Side-chain edits in an antibody against antitoxin HicB

The target was the antitoxin HicB from Nocardiaceae, and the sequence used may represent one domain of it. The binder was an antibody Fv made of heavy-chain (HC) and light-chain (LC) variable domains.

Target sequence: MKVTAHAVRIGEWWTVDVPEVDGLFIPAKRLDQIPAMVADAAALLTEVAADQVEVTLDYDLGDPAVLRNIAEAKQRSAEAQRAVEKASRLSRALVRDLRARGLSVRDVATILEISHQRVAQLDKEHTTT

Starting design: VH: QVQLQESGPGLVKPSETLSLTCTVSGFTSTTVNDHWVRQAPGKGLEWLGVIFGNGRTYYNTPFTSRLTISVDTSKNQFSLKLSSVTAADTAVYYCARTDNNSNYHWGQGTLVTVSS VL: EIVLTQSPDFQSVTPKEKVTITCRASQSVRDDLHWYQQKPDQSPKLLIKHASELASGIPSRFSGSGSGTDFTLTINSLEAEDAATYYCQQVNTLPITFGQGTKLEIK

Co-folded model of the target and the binder:
């Protein structure tokens, strides 16, 4: 069972409405409490087990520019993580290729501009996997 | 400055409905929570319930069958109705408003006596 | 329901002395605990919010500490005007609850 918890900050409380479950309303102090509170309340109202309720949290800060900035920061962070993962894959492949060509760990480190300890680590990961 | 003023009858007969209004001045917002609290003579504070800016309510457990809190946003007022009153409902009734910063603004309180 | 238990119920103190009042919650309220002062025939007045944050216009002789279940209100140099009843309030969980109150008198 998939539900959306719409959380709106009113005063010192998050007021949470769940349109998929008739009559479900929850006041919560913190956003991190909401998924479990909604799952428990939905289980009581619908006879679906709480662990079978999938909750998506949708919060409203009342300022579209702030929400856009949050979304951009998350996107930039995800792009950076993907770039790091790609660089790691390329580095492992290059270490394997350069070592197969007979280059020493130190030569590979100089070419790739990484520490020779890092080259040795990447070389071991290829051998053991 | 935010000011809250309770108004309503000071005397209510047993079994009737206690009805109070809180008028708020000096600050208007849809991001506030409005509360009712009471204090029996010589006793401590008892929270009755809240109405959120979106019209949703939450009542203290002993009052869920008797209490109604409502809001009139056009007049910046919120109200209390407590049905089937007894002498145990004799108290000073306070309205209160909280904002985004946990500031609580209290009314001066109004004594309501439940007596024949 | 979260029960708040204050200690002591009553205290008679000499001016200029340090006073401590405790509030114990039946379960964690994190820092969502407020302190109020109430004088006879007056509405409650907010002193401390979020366990330790001094409310606007409150003298610095008042301070609050604690988190979780154990909280303390301190008046570091009691003044005659501080004679009142003091309440803790938790706002972590609905229903909102108050302690039973601590009455301070000046000797």
């Amino acid at each position: 069972m998939k539900v959306t918890a719409h959380a709106v900050r009113i005063g010192e409380w998050w007021t949470v409405d769940v349109p998929e479950v008739d009559g479900l309303f929850i006041p919560a102090k913190r956003l991190d409490q909401i998924p479990a509170m909604v799952a428990d309340a939905a289980a009581l109202l619908t006879e679906v087990a709480a662990d079978q309720v999938e909750v998506t949290l949708d919060y409203d800060l009342g300022d579209p520019a702030v929400l856009r900035n949050i979304a951009e920061a998350k996107q930039r962070s995800a792009e950076a993580q993907r770039a790091v993962e790609k660089a790691s894959r390329l580095s492992r492949a290059l270490v394997r290729d350069l070592r197969a060509r007979g280059l020493s760990v130190r030569d590979v480190a100089t070419i790739l501009e990484i520490s020779h300890q890092r080259v040795a680590q990447l070389d071991k990961e290829h051998t053991t996997t | 400055q935010v000011q809250l003023q309770e108004s309503g009858p000071g005397l209510v007969k047993p079994s009737e409905t206690l009805s109070l209004t809180c008028t708020v001045s000096g600050f208007t917002s849809t991001t506030v929570n409005d509360h009712w609290v009471r204090q029996a003579p010589g006793k401590g504070l008892e929270w009755l319930g809240v109405i959120f800016g979106n019209g949703r309510t939450y009542y203290n457990t002993p009052f869920t069958s008797r209490l109604t809190i409502s809001v009139d946003t056009s007049k910046n007022q919120f109200s209390l109705k407590l049905s089937s009153v007894t002498a145990a409902d004799t108290a000073v009734y306070y309205c209160a408003r909280t904002d985004n910063n946990s500031n609580y603004h209290w009314g001066q309180g109004t004594l309501v006596t439940v007596s024949s | 329901e979260i029960v708040l238990t204050q200690s002591p119920d009553f205290q008679s103190v000499t001016p200029k002395e340090k006073v401590t009042i405790t509030c114990r919650a039946s379960q964690s309220v994190r820092d969502d605990l407020h302190w109020y002062q109430q004088k006879p025939d007056q509405s409650p007045k907010l002193l401390i919010k979020h366990a330790s944050e001094l409310a606007s216009g409150i003298p610095s002789r008042f301070s609050g500490s604690g988190s979780g279940t154990d909280f303390t209100l301190t008046i570091n140099s009691l003044e005659a005007e501080d004679a009142a009843t003091y309440y803790c309030q938790q706002v972590n969980t609905l229903p909102i609850t108050f302690g039973q109150g601590t009455k301070l008198e000046i000797k």

The site on HicB included a strand carrying Arg9 and Ile10, a turn at Gly11 and Glu12, and strand residues Trp13, Thr15, Asp17, Phe25 and Pro27. It extended to loop residues Lys29 and Arg30 and helical residues Gln33 and Met37.

Antibody residues are marked HC or LC and numbered sequentially along each chain; unmarked residues belong to the target. All structures and binding outcomes here came from computational prediction, not from measurement. Each trial was made on, and compared with, the best design so far, called the working design.

1. HC Phe52Glu, in CDR-H2, was predicted to impair binding severely. The phenylalanine ring had rested against Ile10, Trp13, Thr15, Phe25 and Pro27, a largely nonpolar patch on the target's strands. With glutamate, the antibody could not be placed reliably, so its new contacts were unknown. Trading a large hydrophobic ring for a charge that is costly to bury probably removed an anchor. The starting design remained the working design.

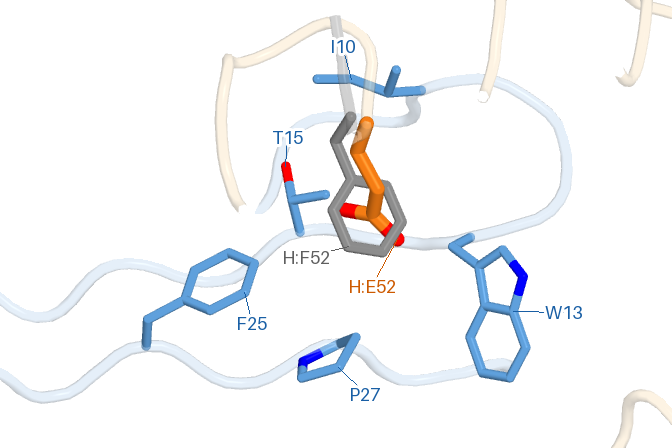
HC Phe52Glu is overlaid on the earlier pose, with the old side chain gray, the new one orange, and target Ile10, Trp13, Thr15, Phe25 and Pro27 blue. The close-ups each come from a single predicted structure, whose polar contacts are dashed; the text follows the consensus of the predictions, so the two can differ.

2. LC Val91Ser, in CDR-L3, left predicted binding about the same. The valine had hydrogen-bonded to Lys29 through its backbone, whereas serine only grazed Glu12, Trp13 and Lys29. Apparently neither that bond nor the branched side chain was essential. The edit was not kept.

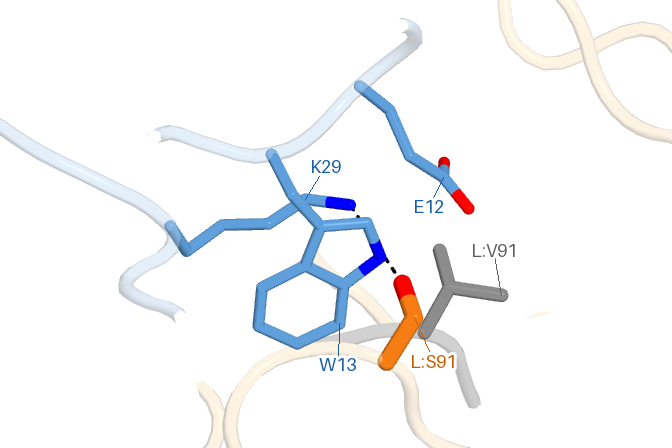
LC Val91Ser is shown with target Glu12, Trp13 and Lys29.

3. HC Asn33Gly, HC Asn54Phe, HC Arg56Met and HC Thr57Val were together computed to be strongly unfavorable. Beforehand, HC Asn33 had hydrogen-bonded to the Ile10 backbone and HC Asn54 to Thr15, and both had leaned on Ile10. HC Arg56 had formed a salt bridge with Asp17 and lain against Phe25, which HC Thr57 only brushed. The variant gave no dependable binding arrangement. Removing several polar partners at once was a plausible cause, but no single edit could be blamed, and all were dropped.

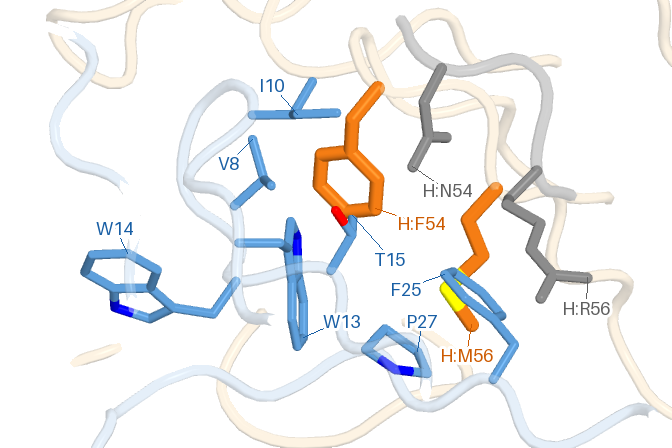
HC Asn54Phe and HC Arg56Met are overlaid on the earlier pose near target Ile10, Trp13, Thr15, Phe25 and Pro27.

4. With LC Leu94Met, in CDR-L3, the modelled interface improved. Methionine lay against Trp13 and Pro27 as leucine had, and its longer, flexible chain may have fitted those rings more closely. Nearby, LC Ile96 gained contact with Trp13, while HC Asn33 lost its packing against Ile10 and HC Asn54 its hydrogen bond to Thr15. The edit entered the working design.

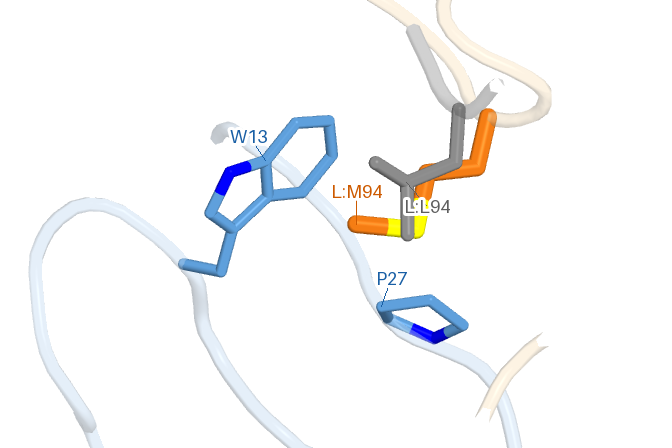
LC Leu94Met is shown with target Trp13 and Pro27.

5. Combining HC Phe52Tyr, HC Arg56Phe, LC Asn92Phe and LC Met94Leu was predicted to diminish binding greatly. No trustworthy pose emerged, leaving only the former contacts as clues. The edits added a hydroxyl to the ring on the nonpolar patch, removed the charge paired with Asp17, and undid the methionine beside Trp13 and Pro27. They also put a bulky ring where LC Asn92 had skimmed Trp13, Lys29, Arg30 and Gln33. Any of these could have contributed, and none was retained.

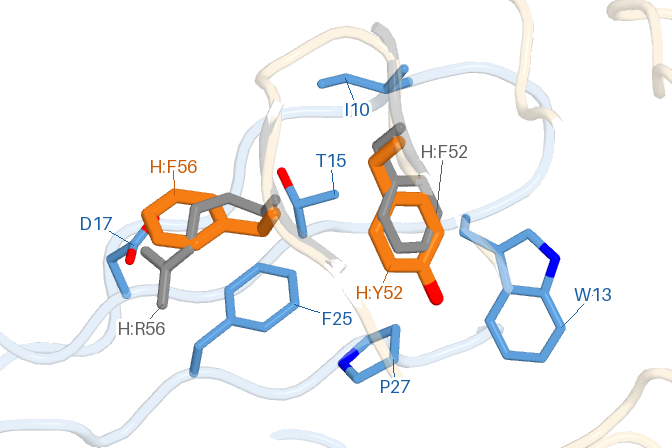
HC Phe52Tyr and HC Arg56Phe are overlaid on the earlier pose near target Ile10, Trp13, Thr15, Asp17, Phe25 and Pro27.

6. HC Asn100Gly, LC Arg30Asp, LC Val91Thr and LC Ile96Leu were computed to be roughly neutral as a set. LC Asp30 replaced a like-charge approach to target Arg30 with a salt bridge. LC Thr91 made a backbone hydrogen bond to Lys29, which the valine only grazed in the working design, and LC Leu96 preserved the contact with Trp13. HC Asn33 gained a bond to the Glu12 backbone, but HC Gly100 gave up the asparagine's packing against Gly11. Gains and losses may have cancelled, and the set was not adopted.

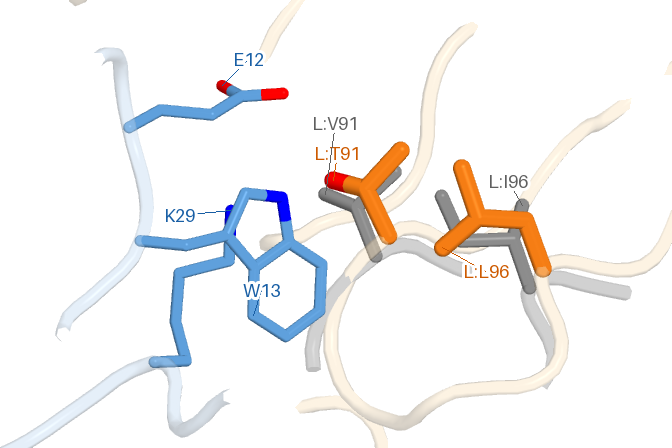
LC Val91Thr and LC Ile96Leu are shown with target Glu12, Trp13 and Lys29.

7. HC Asn101Arg, in CDR-H3, made no appreciable difference to predicted binding. Both residues had only glancing contact with Glu12. Opposite charges need suitable geometry to pair, and no salt bridge formed here. The asparagine stayed.

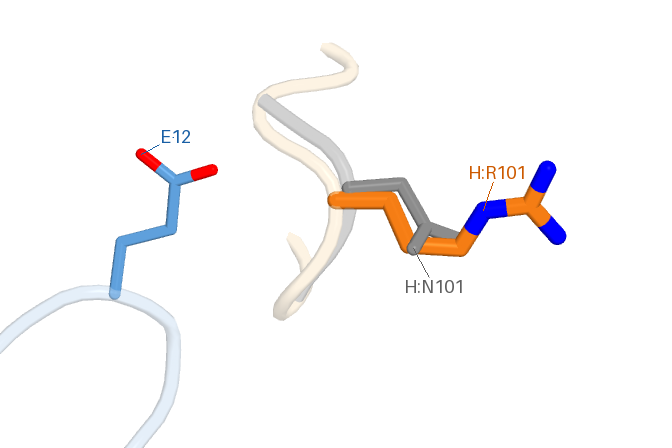
HC Asn101Arg is shown with target Glu12.

8. The modelled interface deteriorated with HC Arg56Asp, in CDR-H2. Aspartate still touched Phe25, but the salt bridge to Asp17 was gone, as was a backbone hydrogen bond from HC Ser102 to Glu12. New bonds from HC Asn33 and HC Tyr104 to Glu12, and a salt bridge from LC Arg30 to target Asp32, did not compensate. The likely cost was replacing the positive partner of Asp17 with another acid. The arginine was retained.

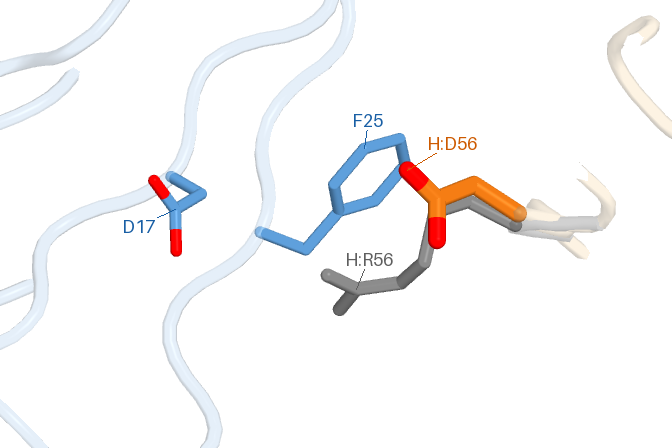
HC Arg56Asp is shown with target Asp17 and Phe25.

9. HC Asn33Thr, in CDR-H1, was computed to be about neutral. The asparagine had hydrogen-bonded to the Ile10 backbone, while the shorter threonine scarcely reached that residue. The bond may have offered little net benefit, since polar groups must give up water to pair with each other. The working design was unchanged.

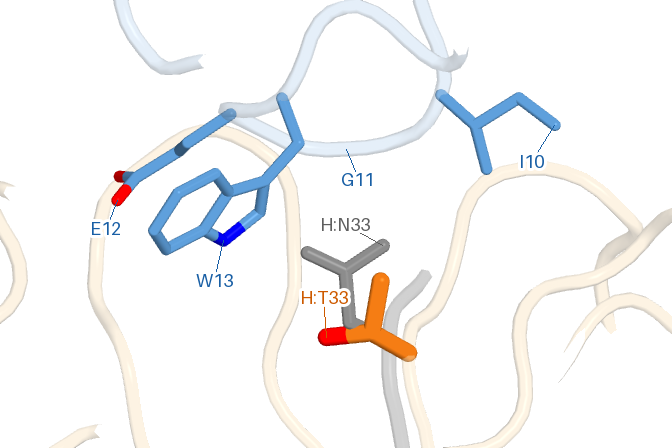
HC Asn33Thr is shown with target Ile10, Gly11, Glu12 and Trp13.

10. Predicted binding held steady with HC Ser102Asp, in CDR-H3. Serine had hydrogen-bonded to Glu12 through both backbone and side chain. Aspartate instead formed a salt bridge with Lys29 while pressing against the like-charged Glu12. HC Asn33 and HC Thr98 picked up bonds to Glu12, and HC Asn33 gained packing against Ile10 as HC Phe52 lost it. Attraction and repulsion probably offset each other, and the edit was set aside.

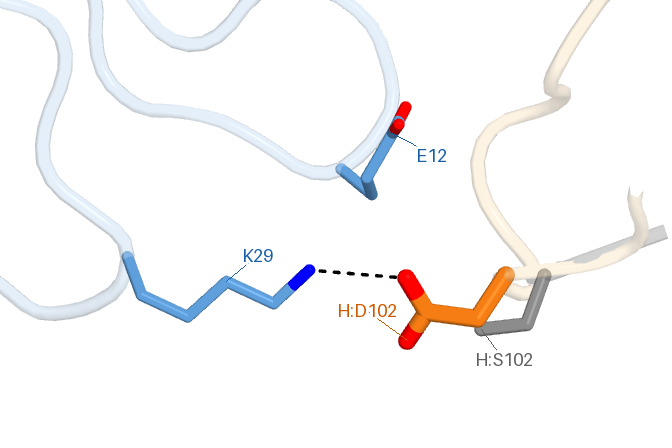
HC Ser102Asp is shown with target Glu12 and Lys29.

11. HC Thr31Asn, in CDR-H1, was predicted to boost binding. Threonine had made a backbone-to-backbone hydrogen bond with Gly11, whereas asparagine reached the Gly11 backbone with its side chain. HC Asn33 also gained a bond to the Glu12 backbone, and HC Tyr104 one to the Glu12 side chain. Glycine leaves its backbone accessible, and the amide may have used that opening to seat the whole turn better. The edit was carried forward.

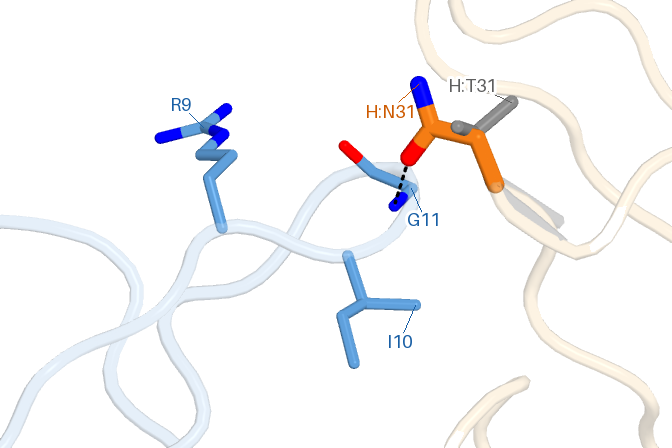
HC Thr31Asn is shown with target Arg9, Ile10 and Gly11.

12. LC Asp31Asn, in CDR-L1, left computed binding essentially unchanged. Neither residue made a lasting contact with the target, which probably explained why removing the charge mattered so little. The edit was not kept.

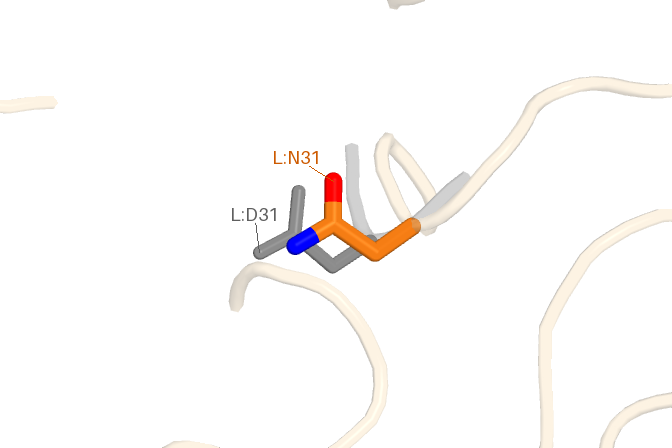
LC Asp31Asn is shown with no target residue near enough to draw.

13. HC Thr98Ser, HC Asn100Pro, LC Asn92Glu and LC Thr93Leu were jointly predicted to improve binding. In CDR-H3, HC Ser98 hydrogen-bonded to Glu12, which threonine had only brushed, and HC Pro100 kept the contact with Gly11, perhaps while stiffening the loop. In CDR-L3, LC Glu92 turned loose contacts into a salt bridge with Arg30 and a hydrogen bond to Gln33. LC Leu93 stayed peripheral, grazing Trp13 and now Met37. The new polar pairings were a plausible source of the gain, although no edit was tested alone. All four joined the working design.

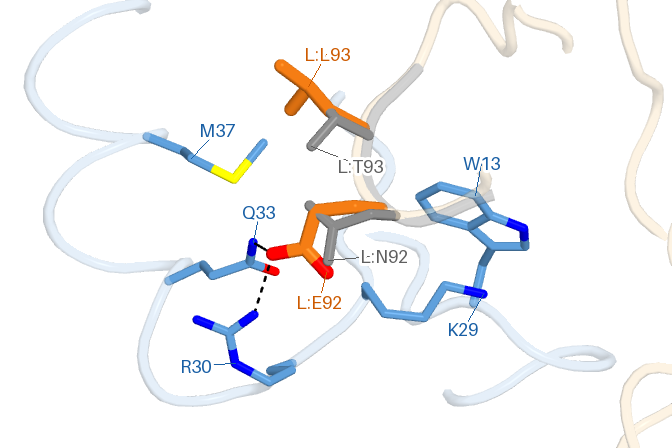
LC Asn92Glu and LC Thr93Leu are shown with target Trp13, Lys29, Arg30, Gln33 and Met37.

14. LC Asp32Trp, in CDR-L1, was computed to be unfavorable. Both side chains rested against Lys29, so the contacts alone did not explain the loss. A small acid may have suited the lysine's positive charge better than a bulky, neutral ring did. The aspartate was retained.

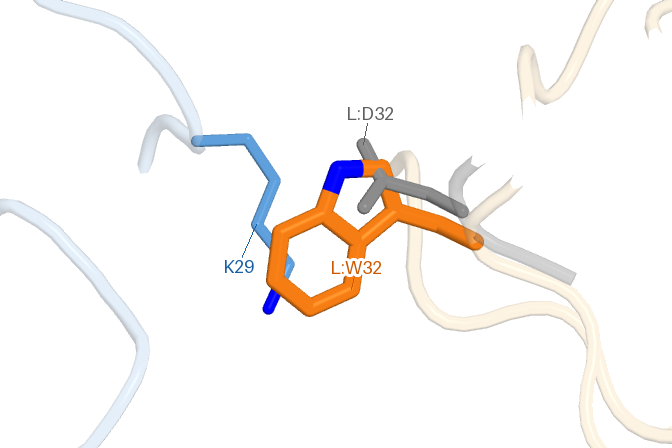
LC Asp32Trp is shown with target Lys29.

The best design overall was the one from trial 13, carrying HC Thr31Asn, HC Thr98Ser, HC Asn100Pro, LC Asn92Glu, LC Thr93Leu and LC Leu94Met. It was predicted to bind far better than the start, and its interface was modelled with confidence.

Final design: VH: QVQLQESGPGLVKPSETLSLTCTVSGFTSTNVNDHWVRQAPGKGLEWLGVIFGNGRTYYNTPFTSRLTISVDTSKNQFSLKLSSVTAADTAVYYCARSDPNSNYHWGQGTLVTVSS VL: EIVLTQSPDFQSVTPKEKVTITCRASQSVRDDLHWYQQKPDQSPKLLIKHASELASGIPSRFSGSGSGTDFTLTINSLEAEDAATYYCQQVELMPITFGQGTKLEIK

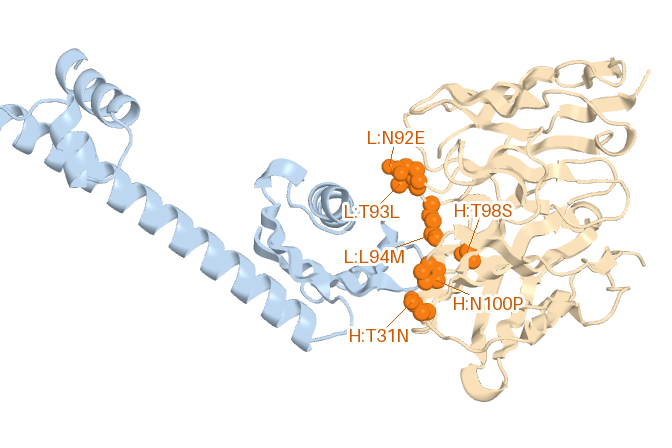
The final complex is shown with the target pale blue, the binder pale orange, and side chains that differ from the start as orange spheres.

On the target's strands, the predictions favored nonpolar cover: phenylalanine at HC 52 and methionine at LC 94, supported by HC Tyr58 against Pro27 and LC Ile96 against Trp13. They also favored a long, positive side chain at HC 56, lying against Phe25 and pairing with Asp17.

At the Gly11 and Glu12 turn, they favored neutral hydrogen-bond partners, notably asparagine at HC 31, alongside HC Ser102 and HC Tyr104. HC Ser98 and HC Pro100 were favored as part of a group that also placed LC Glu92 opposite Arg30 and Gln33. Beside Lys29, aspartate was preferred to tryptophan at LC 32.

The predictions argued against an acid at HC 52 or HC 56, a bulky ring at LC 32, and replacing several CDR-H2 contact residues at once. They also gave no reason to pursue salt bridges for their own sake, since variants that gained one while giving up other contacts were not computed to bind any better.